The target is an acetyltransferase from Streptomyces, or possibly one domain of it. The binding site combines a helical face bearing charged and aromatic side chains with neighbouring strands and loops, where hydrophobic and charged residues sit side by side. The binder is a helical miniprotein of 79 residues.

Target sequence: MDYSIRTLRADEWEQAREIRLAALQDPIAHLAFLDTYEAAVERPDAFWKDRAEGASESGDGSVLQFVAEAPDGSWAGTITLLVERPSDEVKFGEAAKVDQTHIVGVYVRPEARGTGVIDALFRAGVEWSWTVPAPAVARVRLYVHEENARAASFYRRFGFVATGDAVAVPGDAGARELEYELVRPSVGAGSGAGA

Starting binder: MRKKRTREEIEEFLKKLKRNLQFLGLPSEIEKALKKAKSDEELDEVVDKLFKEYKKLPPQSREAIKRLYKKLFGEEIEE

Backbone model:
Amino acid sequence: MDYSIRTLRADEWEQAREIRLAALQDPIAHLAFLDTYEAAVERPDAFWKDRAEGASESGDGSVLQFVAEAPDGSWAGTITLLVERPSDEVKFGEAAKVDQTHIVGVYVRPEARGTGVIDALFRAGVEWSWTVPAPAVARVRLYVHEENARAASFYRRFGFVATGDAVAVPGDAGARELEYELVRPSVGAGSGAGA
Amino acid sequence: MRKKRTREEIEEFLKKLKRNLQFLGLPSEIEKALKKAKSDEELDEVVDKLFKEYKKLPPQSREAIKRLYKKLFGEEIEE
Repeated sequence: MDYSIRTLRADEWEQAREIRLAALQDPIAHLAFLDTYEAAVERPDAFWKDRAEGASESGDGSVLQFVAEAPDGSWAGTITLLVERPSDEVKFGEAAKVDQTHIVGVYVRPEARGTGVIDALFRAGVEWSWTVPAPAVARVRLYVHEENARAASFYRRFGFVATGDAVAVPGDAGARELEYELVRPSVGAGSGAGA
Repeated sequence: MRKKRTREEIEEFLKKLKRNLQFLGLPSEIEKALKKAKSDEELDEVVDKLFKEYKKLPPQSREAIKRLYKKLFGEEIEE
């Protein structure tokens, strides 16, 4: 089935809520997300509206959600990119040491797995990361639960490399999320310098 | 019994959050209520609402807000 990858629109907050709740009910949700279905289902419409607006083209450019849309309009999967700067006061994980994006909220519906949807979502998010206005983004990072081997395997096949850094999982002593990165290719240096 | 915060302190806190405020999930009504508050009692109500809404947020949002609050004020936000 053919999917188109596009950015979230602010008025799609109901669909964004639905796919987020689906992700939180997934059998591996406890390895992929810190939030829970029980907490999320109780959040008011205003929460979802504000979140969707902020993660859309209508936001300030610091958060952008990508969706994989089927021809019938249904959503097969999603990822979210956060723009992170060393000067940021708000941090999601360890403080950024370089200008970067950070992938969160990765989910693909079971029936769309193995179809290339996740690869297409990541290609779109990574390509967008290189278009972020100055200061230019140097890398894309993500965190993956140390027990989530399937996700880590995909990230490595896509081109991500483990950095060796990790953060603790809040509320789960001894569990860690491992940092992976994809460094921006050096286009100008490789093509023009001849060194 | 939380330490009372001045209007300037809460305004600074919200300003530093603003870049990500919508994604963090704090209701925009809090910022509007702050602008309308005229008395210390009304300001206390805004701060109480802020803490109540904070407790309902996703864990990553709570962690980000908690870290900023401690950085700015030197104390833990009330859980």

Every structure and binding effect described here is computed, and none has been measured. Each design is built on the current lead, the best design so far, and compared with it.

## Design 1: positions 17, 55 and 64

What does L17Y+K55D+A64L do to the starting binder? Leu17 in helix 1 grazes target Val90, Lys55 in helix 3 makes no lasting contact, and Ala64 in helix 4 brushes target Val90, Lys91 and Phe92.

The combination is predicted to be highly advantageous and becomes the current lead. Tyr17 hydrogen-bonds to target Glu89 and rests on Val90, Leu64 packs against target Phe92, and Asp55 stays out of contact. Larger side chains probably cover this loop's hydrophobic residues better, though no single substitution can be credited.

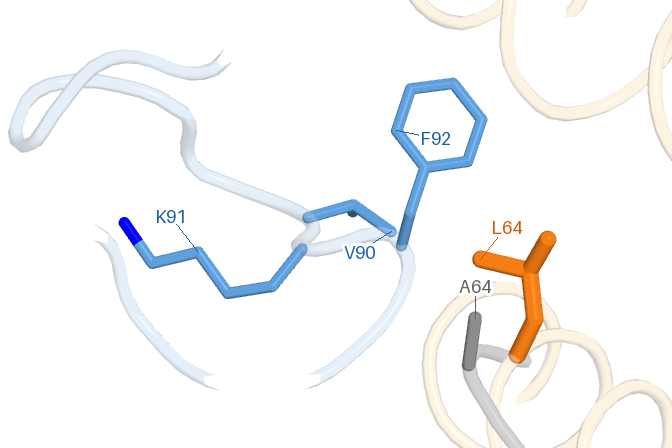
A64L beside target Val90, Lys91 and Phe92, with the old side chain gray, the new one orange and target residues blue. Only one of the repeated predictions is pictured each time, with dashes for its possible hydrogen bonds; the discussion ignores those that don't recur across predictions.

## Design 2: positions 17 and 60

How does Y17D+Q60Y fare? Binder Tyr17 engages target Glu89 and Val90, while Gln60, in the loop before helix 4, lies against target Leu34.

This pair is predicted to be very damaging. Tyr60 reaches target Phe92 as well as Leu34, but Asp17 only skims Val90, and binder Lys16 loses its salt bridge to Glu89. A short acid is probably a poor substitute for a ring beside these acidic and greasy residues.

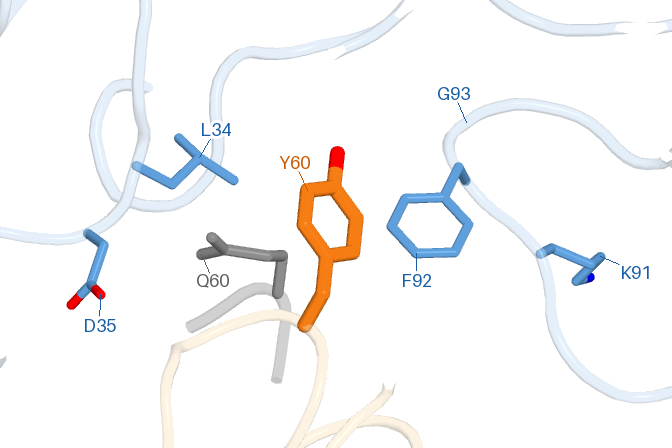
Q60Y with target Leu34, Asp35 and Phe92.

## Design 3: positions 25 and 64

What follows from G25S+L64T? Gly25, in the loop after binder helix 1, lightly touches target Phe47, Asp50 and Arg51. Binder Leu64 packs against target Phe92.

The prediction is strongly harmful, with no reliable binding arrangement. Serine may crowd a tight turn, or the smaller, more polar threonine may cover Phe92 poorly.

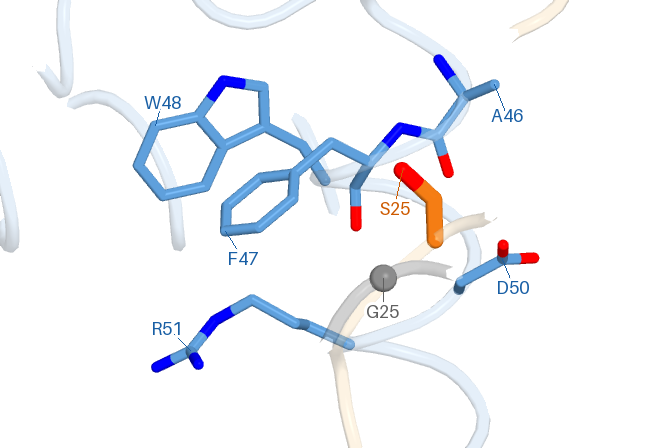
G25S, laid onto the earlier pose, near target Phe47, Asp50 and Arg51.

## Design 4: positions 23, 25 and 67

What happens with F23Y+G25K+R67Q? Phe23 in binder helix 1 packs against target Leu82 and Phe92, and its backbone hydrogen-bonds to Arg51. Gly25 skims the target helix, and Arg67 in helix 4 hydrogen-bonds to the backbone of target Lys91.

These substitutions are predicted to be severely damaging, and the complex becomes uncertain. Possible causes are a hydroxyl in hydrophobic surroundings, a long lysine in a tight space, and a glutamine too short to replace arginine.

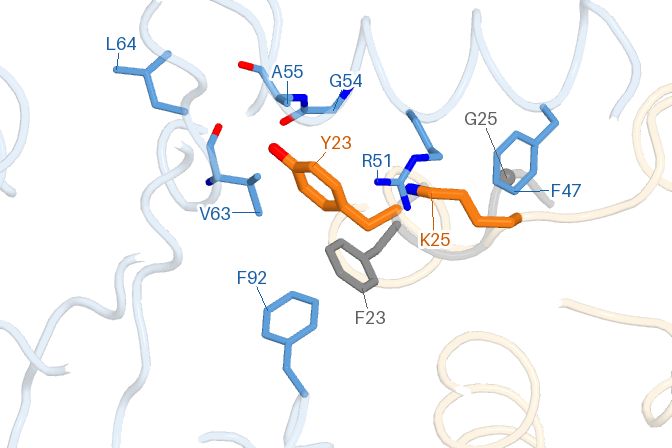
F23Y+G25K, laid onto the earlier pose, near target Phe47, Arg51 and Phe92.

## Design 5: positions 25, 28 and 58

What is the effect of G25W+S28H+P58N? Binder Gly25 lies beside target Asp50, to which Ser28 in helix 2 hydrogen-bonds through both backbone and side chain. The binder's loop residue Pro58 rests on target Leu34 and Asp35.

A very harmful effect is predicted, and no convincing pose emerges. Bulky rings may not fit near Asp50, and asparagine gives up proline's rigidity and nonpolar surface.

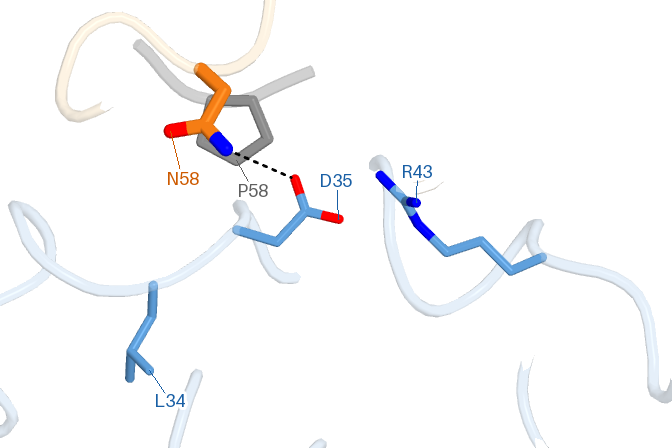
P58N with target Leu34, Asp35 and Arg43.

## Design 6: positions 17 and 23

How does the binder respond to Y17K+F23E? Its Tyr17 contacts target Glu89 and Val90, and its Phe23 sits against target Leu82 and Phe92.

The exchange is predicted to be highly damaging, leaving no dependable complex. Lysine could in principle pair with Glu89, but trading both rings for charges probably costs too much hydrophobic packing.

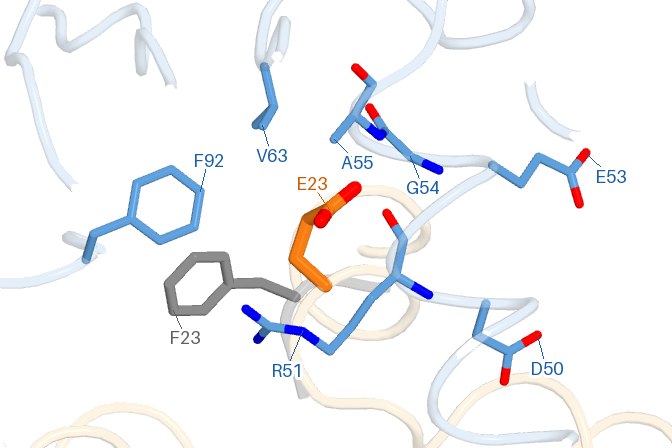
F23E, laid onto the earlier pose, near target Arg51, Val63 and Phe92.

## Design 7: positions 58 and 60

What comes of P58L+Q60E? Both lie in the same binder loop, where Pro58 touches target Leu34 and Asp35, and Gln60 touches Leu34.

The pair is predicted to be helpful and joins the substitutions of design 1 in the current lead. Leu58 packs against target Arg43 and Phe47, and binder Leu57 now also leans on Arg43. Glu60 forms a salt bridge with target Arg20 and lies against Leu34 and Asp35. The new packing and charge pairing apparently outweigh repulsion from Asp35, though their shares cannot be separated.

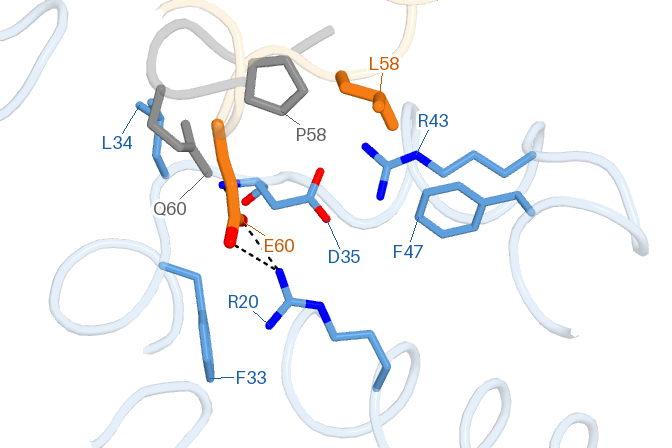
P58L+Q60E with target Arg20, Leu34, Asp35, Arg43 and Phe47.

## Design 8: positions 26 and 28

What does L26M+S28K do in binder helix 2? Leu26 just reaches target Asp50, and Ser28 hydrogen-bonds to it.

The result is predicted to be very harmful, without a trustworthy pose. Although lysine complements Asp50 in charge, it may be unable to reproduce serine's short-range hydrogen bonding. Methionine's part is unknown.

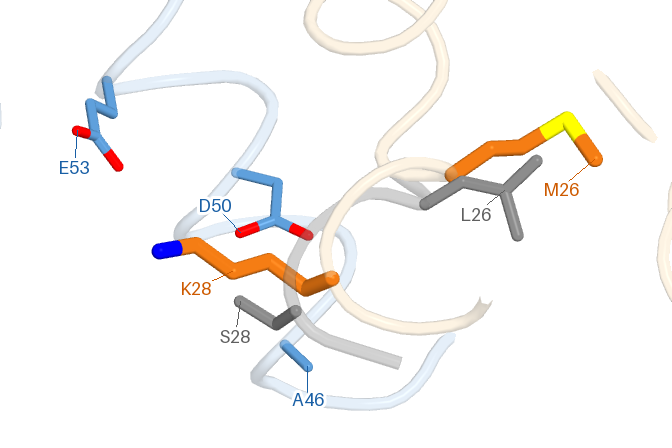
L26M+S28K near target Ala46, Asp50 and Glu53.

## Design 9: positions 20, 25 and 26

How does N20I+G25F+L26K perform? Asn20 in binder helix 1 rests on target Val90. Binder Gly25 grazes target Ala46, Phe47, Asp50 and Arg51, and Leu26 grazes Asp50.

This set is predicted to be strongly damaging, and the binder's placement is unresolved. Isoleucine looks compatible with Val90, so crowding at position 25 is a likelier cause, consistent with the earlier replacements of that glycine.

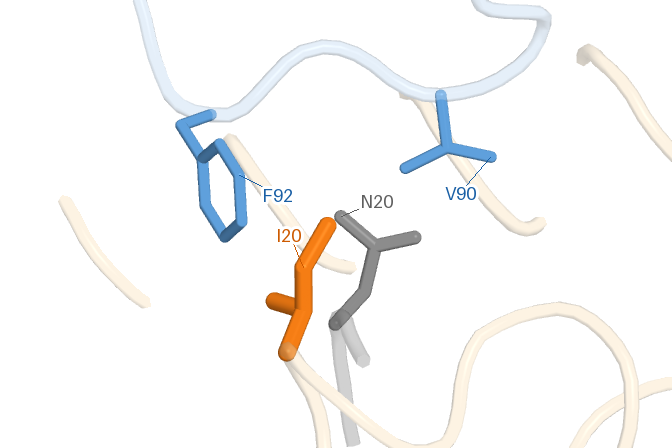
N20I, laid onto the earlier pose, beside target Val90 and Phe92.

## Design 10: positions 22 and 68

What about Q22K+L68G? Gln22 in binder helix 1 lies over target Gly54, and Leu68 in helix 4 packs against target Val90.

Together they are predicted to be severely harmful, with no credible docking. Glycine removes the side chain that meets Val90 and tends to destabilize helices, which could explain the result whatever lysine does.

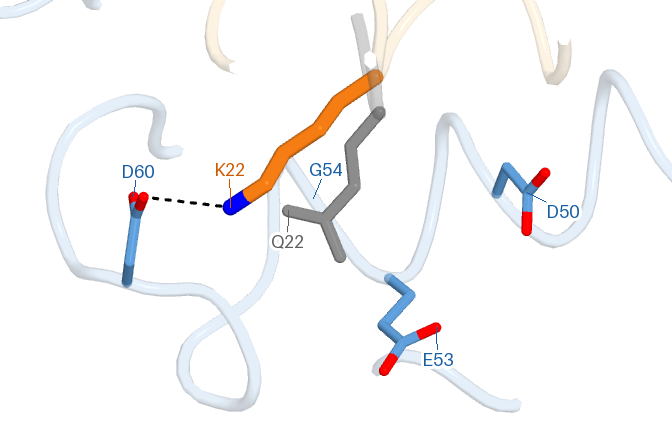
Q22K near target Asp50, Glu53, Gly54 and Asp60.

## Design 11: positions 16, 17 and 67

What does K16D+Y17V+R67D change? Binder Lys16 forms a salt bridge with target Glu89, and Tyr17 contacts Glu89 and Val90. Binder Arg67 lies along target Lys91 and hydrogen-bonds to the backbone of Lys91 and Gly93.

The substitutions are predicted to be highly damaging, and no firm pose remains. Asp16 would likely repel Glu89, while neither valine nor aspartate has a side chain that can donate the lost hydrogen bonds.

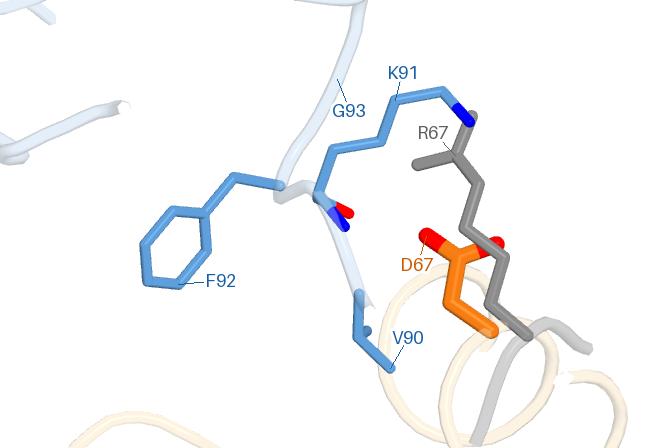
R67D, laid onto the earlier pose, beside target Val90, Lys91, Phe92 and Gly93.

## Design 12: positions 25, 54 and 67

How does G25A+Y54F+R67F turn out? Binder Gly25 skims the target helix, Tyr54 in binder helix 3 brushes target Pro44 and Phe47, and Arg67 bonds to the target backbone at Lys91 and Gly93.

It is predicted to be very harmful, again without a reliable complex. Phenylalanine cannot supply arginine's hydrogen bonds, and even a methyl group may be too much at position 25.

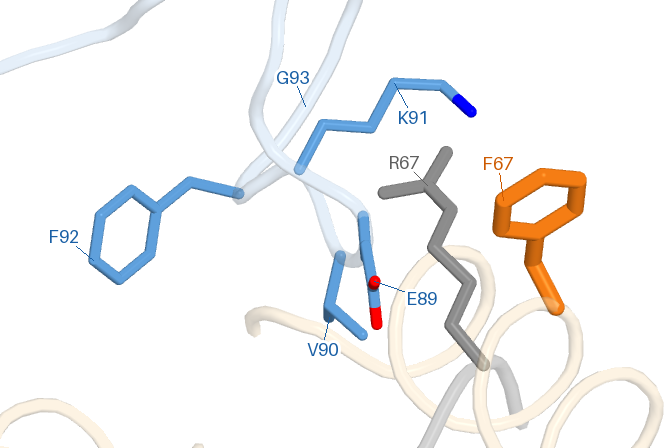
R67F, laid onto the earlier pose, beside target Lys91, Phe92 and Gly93.

## Design 13: positions 17 and 60

What happens when Y17L+E60Q restores two starting residues? Binder Tyr17 engages target Glu89 and Val90, and binder Glu60 pairs with target Arg20 while touching Leu34 and Asp35.

The reversion is predicted to be strongly damaging, and the pose becomes uncertain. Losing the hydrogen bond and salt bridge probably contributes. Contacts alone do not explain the severity, since the starting binder docks with both residues.

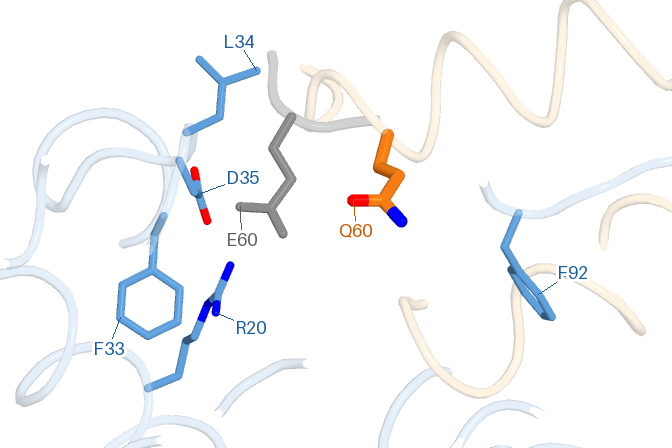
E60Q, laid onto the earlier pose, near target Arg20, Leu34 and Asp35.

## Design 14: positions 43, 58 and 60

What results from L43F+L58Y+E60G? Leu43 in binder helix 3 has no stable target contact, Leu58 packs against target Arg43 and Phe47, and Glu60 pairs with target Arg20.

A large harmful effect is predicted. Tyr58 keeps leucine's partners, adds target Asp35 and hydrogen-bonds to Arg51, while Phe43 remains out of contact. Gly60, however, only grazes target Leu34, and binder Leu57 stops packing against Arg43. The lost salt bridge and a floppier loop may outweigh tyrosine's additions.

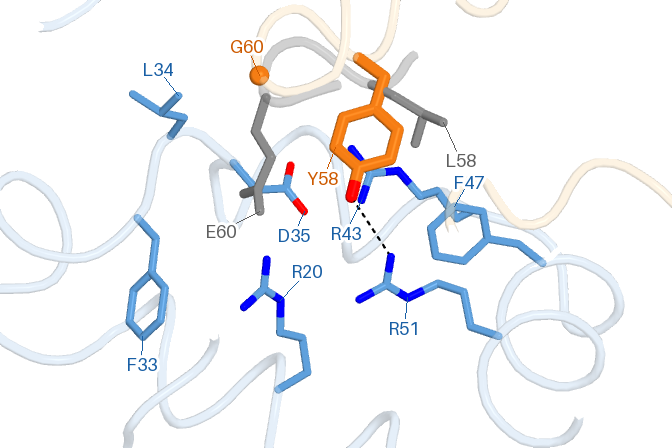
L58Y+E60G with target Arg20, Leu34, Asp35, Arg43, Phe47 and Arg51.

## Design 15: positions 19, 24 and 60

How does R19Q+L24V+E60L compare? Arg19 in binder helix 1 forms a salt bridge with target Asp88, hydrogen-bonds to the Val83 backbone and lies against Ser62 and Phe92. Binder Leu24 brushes target Phe47, and Glu60 pairs with target Arg20.

The trio is predicted to be severely damaging, with no convincing placement. Removing charge pairs on separate parts of the interface is a plausible cause.

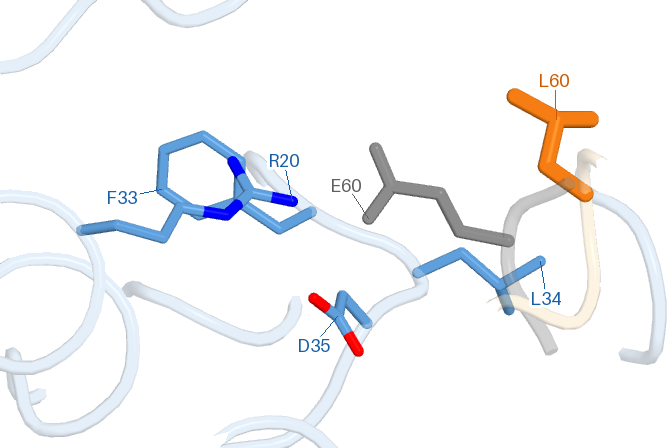
E60L, laid onto the earlier pose, near target Arg20, Leu34 and Asp35.

## Design 16: positions 58, 68 and 71

What does L58D+L68Y+K71A bring? Binder Leu58 covers target Arg43 and Phe47. In binder helix 4, Leu68 and Lys71 both touch target Val90, and Lys71 forms a salt bridge with Glu89.

The outcome is predicted to be very harmful, leaving the binding mode undefined. Aspartate probably suits Phe47 poorly, alanine cannot pair with Glu89, and tyrosine may crowd Val90.

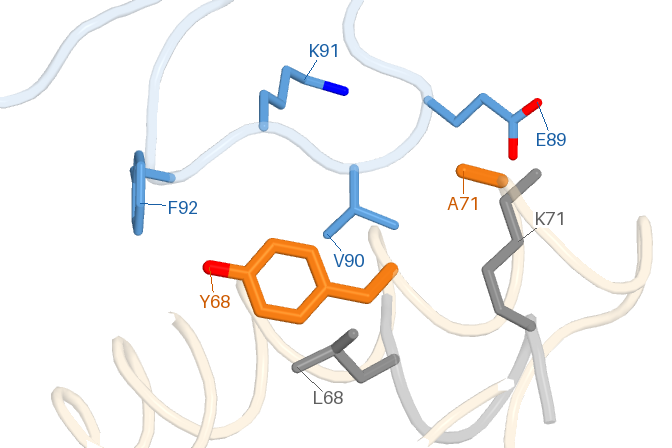
L68Y+K71A, laid onto the earlier pose, near target Glu89 and Val90.

## Design 17: positions 22 and 60

What is the effect of Q22M+E60Y? Binder Gln22 rests on target Gly54, and binder Glu60 pairs with target Arg20 beside Leu34 and Asp35.

The pair is predicted to be damaging, though less so than the other setbacks. Met22 packs against target Glu53 and Gly54. Tyr60 keeps contact with Leu34 and Asp35 but loses the salt bridge, suggesting that packing does not fully replace the charge pair.

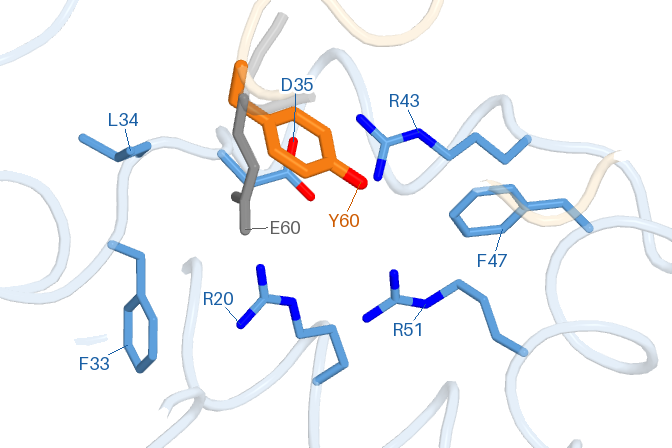
E60Y with target Arg20, Leu34 and Asp35.

## What the predictions favor

Design 7 is the best overall. It carries L17Y+K55D+P58L+Q60E+A64L and is predicted to bind far better than the starting binder, with a confidently modelled interface.

Final binder: MRKKRTREEIEEFLKKYKRNLQFLGLPSEIEKALKKAKSDEELDEVVDKLFKEYDKLLPESRELIKRLYKKLFGEEIEE

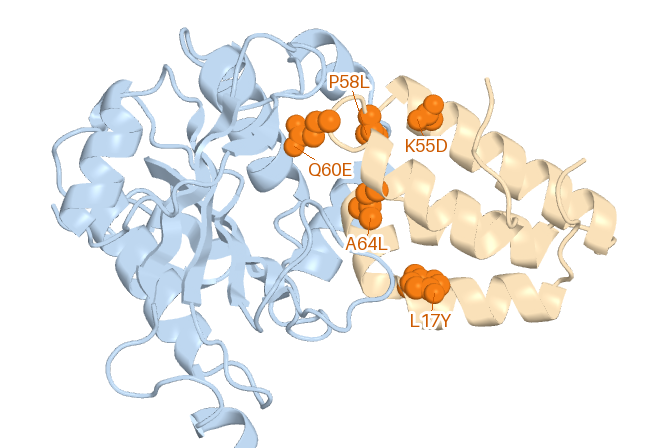
The whole final complex, with the target pale blue, the binder pale orange and side chains that differ from the start as orange spheres.

Because substitutions always come in groups, preferences at single positions are inferences. Along the target loop from Asp88 to Gly93, the predictions favor a hydrophobic core with polar edges. Binder Tyr17, Phe23, Leu64 and Leu68 cover target Val90 and Phe92. Around them, binder Lys16 and Lys71 pair with Glu89, Tyr17 hydrogen-bonds to it, Arg19 pairs with Asp88, and Arg67 bonds to the loop's backbone.

Against the target helix, the predictions favor glycine at binder position 25, a small hydrogen-bonding serine at 28 for target Asp50, and leucine at 58 for target Arg43 and Phe47. Nearby, they favor glutamate at binder position 60 to meet target Arg20.

They argue against adding a side chain at binder position 25, placing charges on the hydrophobic patches, shrinking the leucines of helix 4, or giving up salt bridges for extra packing.